# Side-chain preferences at the surface of a PIN domain protein

One tyrosine of the target, a PIN domain-containing protein from Hyphomicrobiales, lay against both helices of the starting 63-residue minibinder. Next to it stretched a largely hydrophobic surface bordered by charged residues. All structures here were predicted, and every verdict on binding came from scoring them rather than from measurement.

Target sequence: MVKVMFDTNVFSNLSKGEISPDQIPSDWEPVATHIQWDEIQQTKNVVIREKISSIFSEYLVEKIPTTTAVYGISKWGEAEWSGPSSAYNNLLQQLDAHRPHRNNPKDALIADTCLQRGIKLVTNDRALLKIAESNSIETTNLEAI

Starting binder sequence: NMSAEEADDAELRELYELYLQFRRRRAAAGANGGDEEEDEEEEMMFHFAYLIMEMARRRRRAQ

In silico complex, binder last:
Amino acid sequence: MVKVMFDTNVFSNLSKGEISPDQIPSDWEPVATHIQWDEIQQTKNVVIREKISSIFSEYLVEKIPTTTAVYGISKWGEAEWSGPSSAYNNLLQQLDAHRPHRNNPKDALIADTCLQRGIKLVTNDRALLKIAESNSIETTNLEAI
Amino acid sequence: NMSAEEADDAELRELYELYLQFRRRRAAAGANGGDEEEDEEEEMMFHFAYLIMEMARRRRRAQ
């Protein structure tokens, strides 16, 4: 079984019908941080939010803390501080240079967590793939499978 | 007493029905300038939930 973490934007390919869930390796176990959970909680329709939260809670294998705490993003009990992390700052700086209008701190936290915990990062974002790979994060391009 | 597979099937049906309701509301609101970015985020969340459920269902069927 392989623990995998999806970035927050990978699902645009699914909504366009470009990738079927059947293409996903059956030995992948999805894990998530509070970042993915927090995006679900931003859903304003209570019925939708509760249903999706129930599915996320029932079917995710593990909810893990991020390995760096960032002001305005991290929550008590949902992040660890492993000391100054040049990997997070380096990842963020590289992402900001390539994607200046994206929510890069969240993706940098996800990527840093994947690096520190040995989790595979799964995304279809070419900049994130290139930057994660250059930082020795195991990645898979969802479009290439 | 439902099996895990029957429970998963029921969950998927409920998600799909809720998704259809969402699409109807989105279509009706589009002429009135609804929040397009929020609607796109909600649509992505439906697809995320679907993927997670299908991965779990496949793991159970492979056992």

Binder helix 1 ran along target V47, I48, K51 and I55 toward that tyrosine, Y59. Helix 2 covered a broader area that included target F6, F11, I24, P30 and F56. All edits were to the binder, and each mutant was compared with the working design, the best sequence found up to that point.

## Helix 1 and its partners on helix 2

L15H replaced a helix 1 leucine that rested against target I55. The mutant ranked far lower, and no reliable bound arrangement was predicted. A polar imidazole ring was probably a poor substitute for leucine against an aliphatic surface.

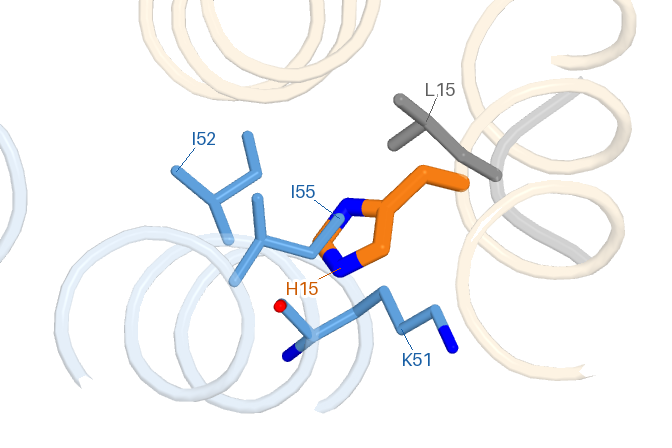
L15H, overlaid on the earlier design's pose near target K51, I52 and I55, with the old side chain gray, the new one orange and target residues blue. Dashes in these pictures mark polar contacts in a single prediction; some don't hold up in repeat predictions, and the text doesn't count them.

E11D+R58K preserved both charges. Binder E11 had formed a salt bridge with target K51 and touched target Y59, while binder R58 had hydrogen-bonded to the target backbone at P21, D22 and I24. Computed binding went down sharply, and the binder could not be placed with confidence. Aspartate has less reach than glutamate and lysine fewer hydrogen-bond donors than arginine, but neither edit could be blamed individually.

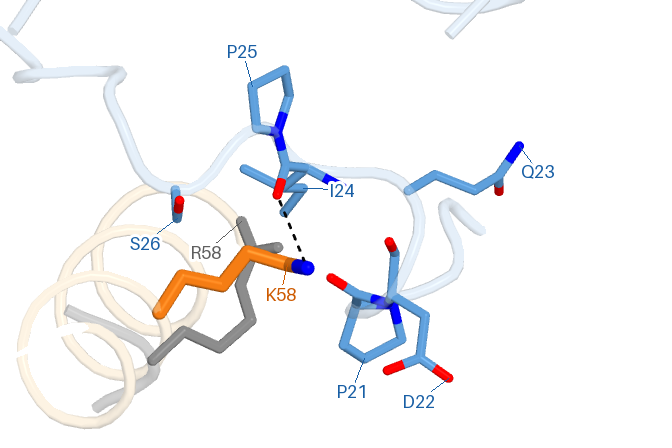
R58K beside the target segment from P21 to S26.

L15R+F48Y altered the leucine on target I55 and a helix 2 phenylalanine that contacted target F11, Q36 and F56. The pair was predicted to be strongly deleterious, leaving the binding mode uncertain. Placing a charge against target I55 was the likelier cause, given the histidine result, although the tyrosine's share was not isolated.

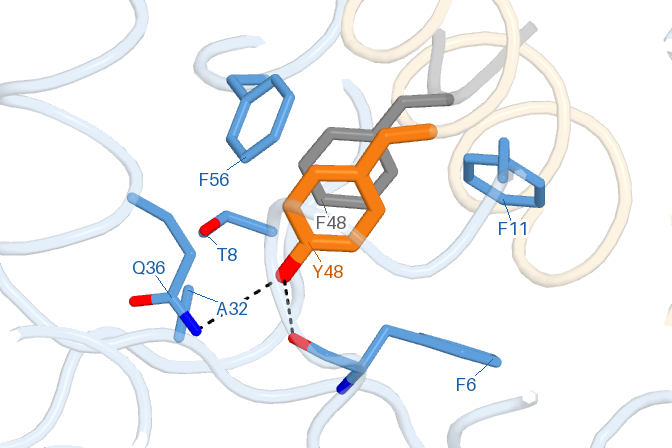
F48Y among target F6, F11, Q36 and F56.

## The binding face of helix 2

In M44R+I52L, the original methionine had touched target N9 and F11, and the isoleucine had touched target P30, Y59 and L60. This mutant scored above the starting sequence and became the working design. Binder R44 lay against target F11 and S12, while binder L52 kept target P30 and traded its other partners for target F56. Arginine may have suited the partly polar surroundings, and leucine's branching may have fitted the aromatic neighbor, but their contributions could not be separated.

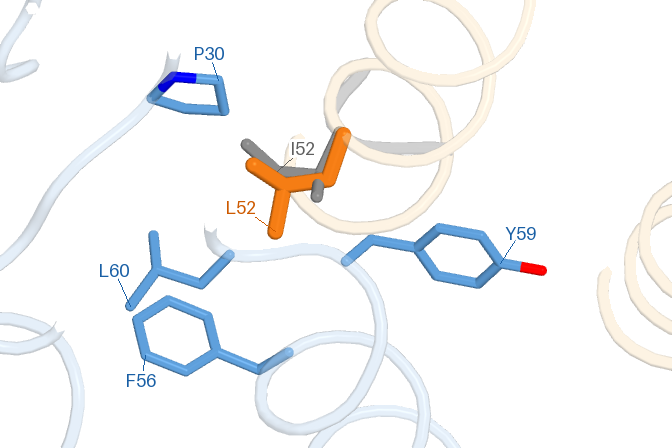
I52L with target P30, F56, Y59 and L60.

E42P+H47Y changed a glutamate resting on target T43 and a histidine next to target L14 and S15. It ranked lower than the working design. Binder Y47 contacted target F11 and L14 and hydrogen-bonded to the backbone of target I19, whereas binder P42 had no persistent partner. Proline lacks the amide hydrogen that helices rely on, so it may have disturbed helix 2 enough to outweigh any gain from tyrosine.

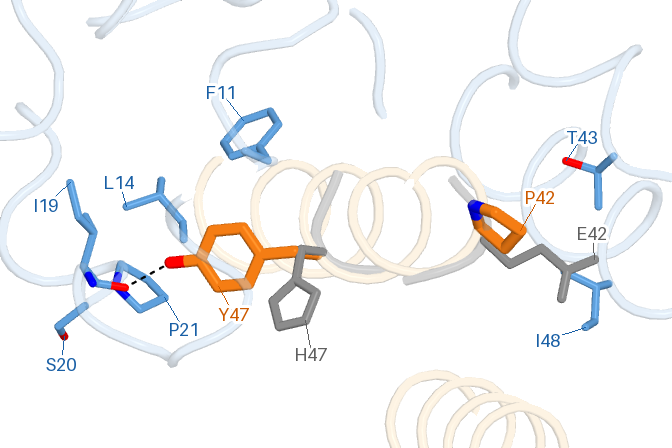
H47Y and E42P with target F11, L14, I19 and T43.

M53I exchanged a methionine lying across target I55 and Y59. Computed binding went up by a large margin, and the edit was carried forward. Isoleucine had the same partners, so the contacts alone did not explain the gain. A compact, less flexible side chain may have filled the space more snugly and given up less freedom on binding.

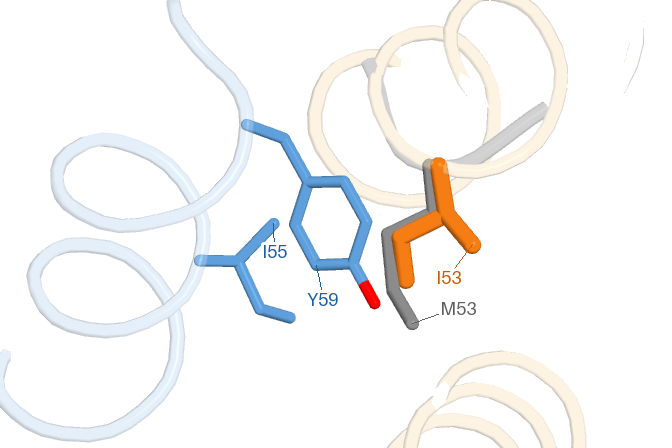
M53I against target I55 and Y59.

## The rim of the interface

R59Y+A62Y introduced aromatic residues near the binder's C terminus. In the working design, binder R59 touched target M1 and hydrogen-bonded to the backbone of target W28, and binder A62 only grazed target S26. The mutant scored far below the working design. The tyrosines rested on target M1 and S26, respectively, but the backbone hydrogen bond was gone. That loss was a plausible cause, although the added bulk at position 62 could also have mattered.

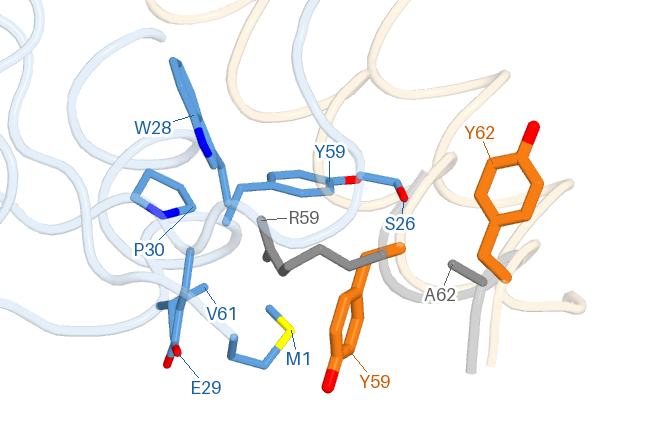
R59Y and A62Y near target M1, S26 and W28.

E11L removed the glutamate that paired with target K51, touched target I55 and sat near the like charge of target E58. The edit was predicted to be harmful. Leucine contacted target I55 and Y59 but could not form the salt bridge. That pairing appeared to be worth more than hydrophobic contact and relief of the repulsion.

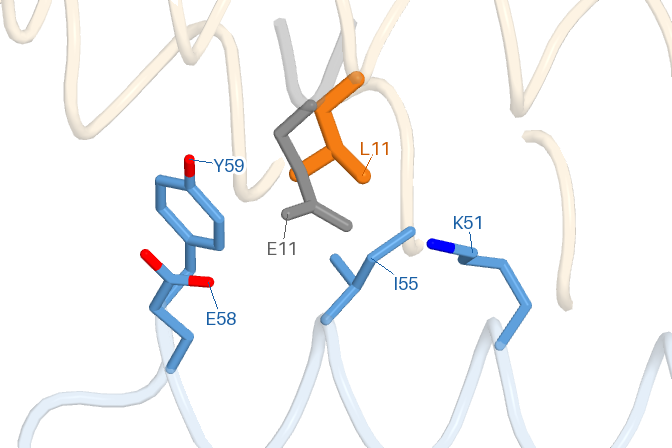
E11L with target K51, I55, E58 and Y59.

H47S shortened a histidine that, by this stage, only brushed target F11. The change was predicted to be neutral and was not retained. Serine touched target F11, while binder R44 lost its contacts with target F11 and S12. The histidine ring apparently contributed little.

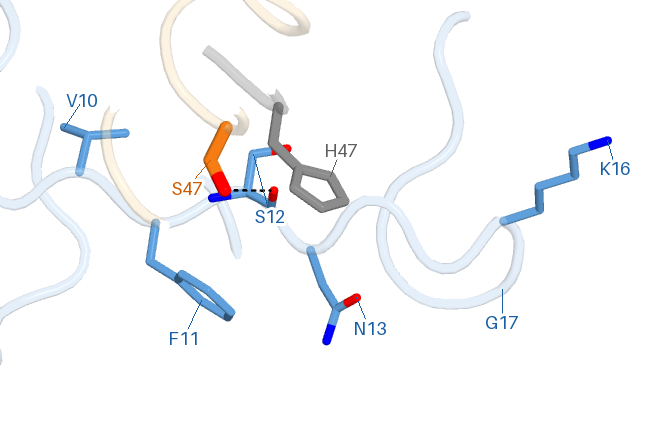
H47S near target F11, S12 and N13.

## The target's aromatic patch and the neighboring helix

F46M+F48Y changed two binder phenylalanines, the first against target I48 and the second among target F6, F11 and F56. The mutant ranked about level with the working design, which stayed in place. Binder M46 reached target I48 and I52, and binder Y48 kept the aromatic partners while adding target Q36. Binder F22 lost touch with target I48. Both replacements seemed to preserve enough hydrophobic packing, which strengthened the suspicion that L15R had driven the earlier drop with F48Y.

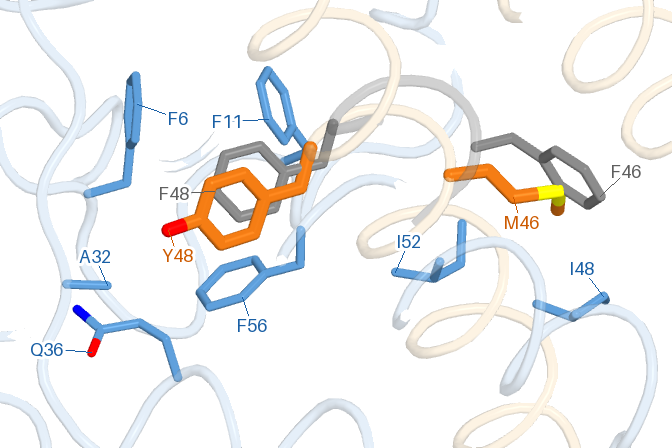
F48Y and F46M with target F6, F11, Q36, I48, I52 and F56.

L51M+R58A replaced a leucine in contact with target F6, F11 and I24, together with an arginine that bound the target backbone at P21 and I24 and formed a salt bridge with target D22. Computed binding went up, and both edits entered the working design. Binder M51 kept the leucine's partners and extended to target I19, while binder A58 touched only target S26. Binder R44 also gained a salt bridge with target E39.

Methionine's reach may have improved the packing, though neither edit was tested alone. The arginine's polar contacts were dispensable in this combination, so their loss was not a sufficient explanation for the earlier E11D+R58K result.

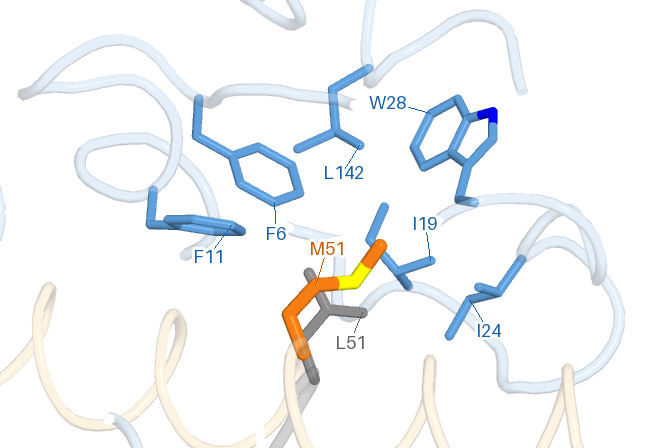
L51M among target F6, F11, I19 and I24.

L15V put a smaller hydrophobic residue in place of the leucine on target I55. The mutant scored below the working design. Valine still touched target I55, but its shorter reach and weaker helix propensity may have loosened the fit. Together with the histidine and arginine mutants, this suggested that the position needed both nonpolar character and leucine's shape.

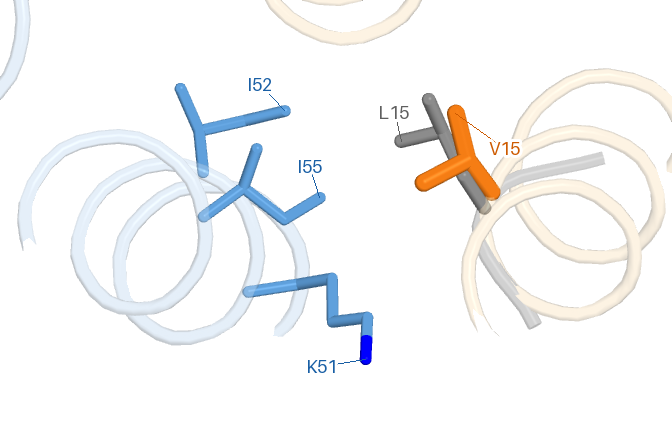
L15V near target K51, I52 and I55.

H47R lengthened the residue lying against target F11. It was predicted to be harmless but brought no gain, and histidine was kept. Arginine added a hydrogen bond to the backbone of target F11 and a salt bridge with target E18, while binder E43 came close to that same acidic residue. The repulsion may have offset the new bonds, or this position may simply have mattered little, as serine had suggested.

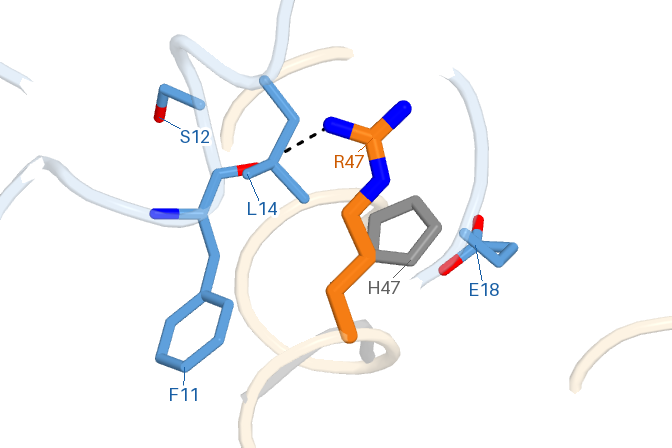
H47R with target F11, S12, L14 and E18.

R44L removed an arginine that now hydrogen-bonded to the backbone of target T8, paired with target E39 and lay along target N9, F11 and S12. Computed binding went down. Leucine retained only target N9 and S12, and contacts gained elsewhere on helix 2 did not compensate. The site appeared to favor a long side chain with a positively charged, hydrogen-bonding tip.

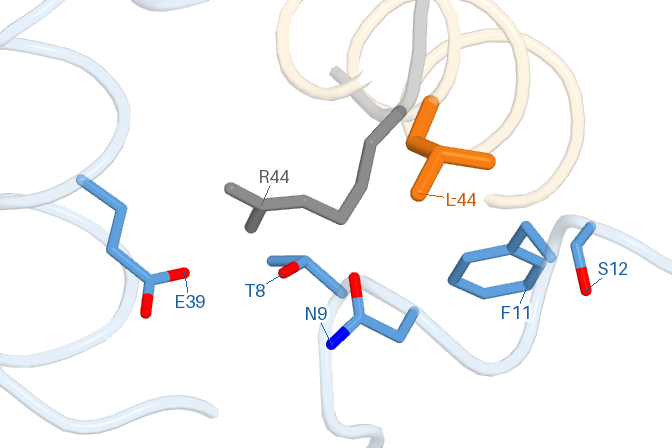
R44L with target T8, N9, F11, S12 and E39.

E14Y+F48W altered a glutamate paired with target K51 and the phenylalanine among target F6, F11 and F56. The combination was predicted to be deleterious. Binder Y14 touched target K51 without a salt bridge, and binder W48 contacted target T8, Q36 and F56 but no longer target F6 or F11. Either the lost charge pair or an oversized ring could have been responsible.

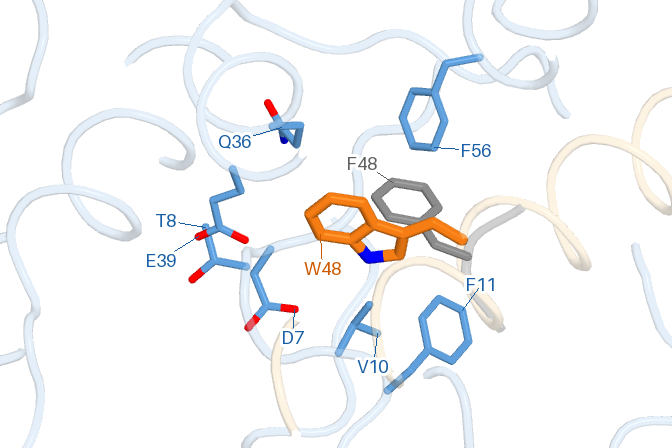
F48W with target T8, F11, Q36 and F56.

## The helix ends and the target loop

F22L+E54F changed a phenylalanine on target I48 and a glutamate lying against target P21 and I24. This mutant ranked lower than the working design. Both new residues kept the same partners, although the salt bridge between binder R44 and target E39 disappeared, as did contacts of binder E11 with target I55 and binder E42 with target T43. The binder may have shifted slightly, but the local contacts offered no clear explanation.

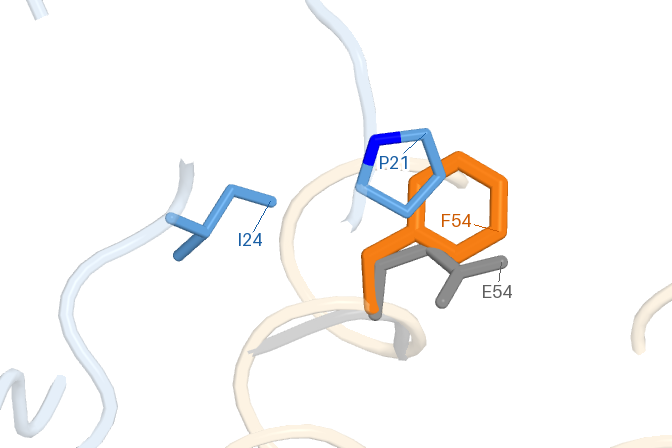
E54F beside target P21 and I24.

R59W replaced the arginine that touched target M1 and bonded to the backbone of target W28. It was predicted to be severely harmful. Tryptophan kept the contact with target M1 but lost the hydrogen bond, and binder R44 again lost its salt bridge. Since tyrosine had lost the same hydrogen bond, the position probably needed arginine's flexible reach and donor groups.

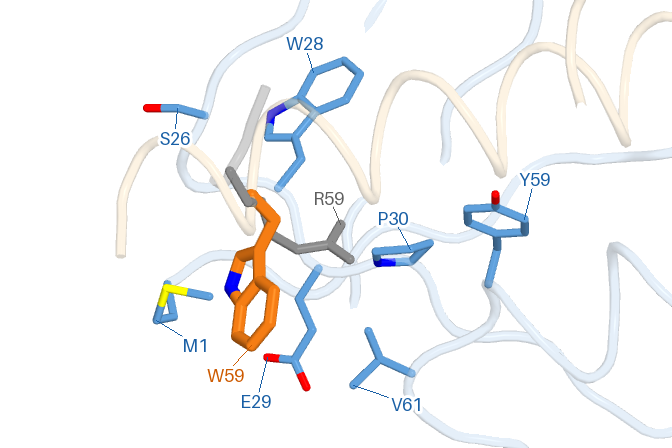
R59W near target M1, W28 and P30.

R61K swapped an arginine that made only glancing contact with target P21. Computed binding was essentially unchanged, and the edit was not adopted. Lysine had no lasting target contact, consistent with a position largely outside the interface.

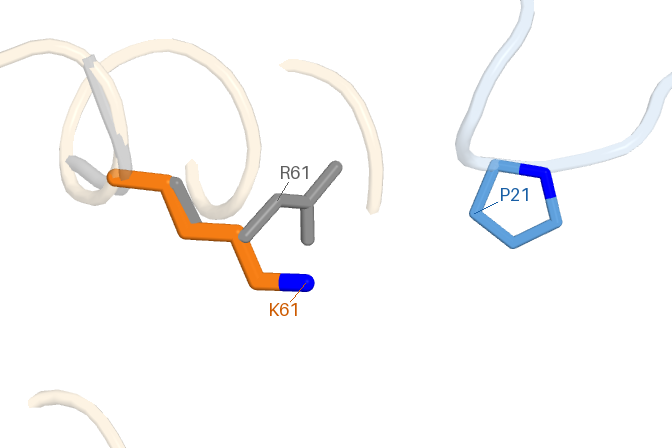
R61K near target P21.

## The interface as a whole

The best design carried M44R+L51M+I52L+M53I+R58A. It ranked far higher than the starting sequence, and its interface was predicted with confidence.

Final binder sequence: NMSAEEADDAELRELYELYLQFRRRRAAAGANGGDEEEDEEEERMFHFAYMLIEMARARRRAQ

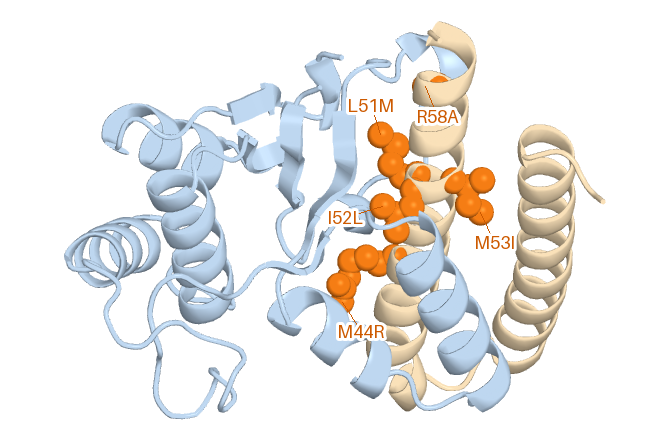
The final complex, with the target pale blue, the binder pale orange and side chains that differ from the start shown as orange spheres.

The predictions favored a closely fitted hydrophobic center. Target I55 and Y59 were best served by isoleucine at binder position 53, the largest gain from a single edit, with leucine at position 15 also resting on target I55. Binder F48, M51, L52 and M55 covered the surface formed by target F6, F11, I24, P30 and F56, although M51 and L52 were adopted only in paired edits and M55 was never varied. Position 48 accepted phenylalanine or, alongside F46M, tyrosine.

Around that center, the predictions favored specific polar side chains: arginine at binder position 44 for target T8 and E39, arginine at 59 for the backbone of target W28, and glutamate at 11, and possibly 14, for target K51. Binder positions 47 and 61 tolerated the single substitutions tried, and alanine was acceptable at 58 alongside M51. The predictions argued against polar or shorter residues at binder position 15, aromatic residues at 59, and leucine in place of the charges at 11 or 44. Proline at 42 and tryptophan at 48 were also disfavored, with the caution that each was tested only with a second edit.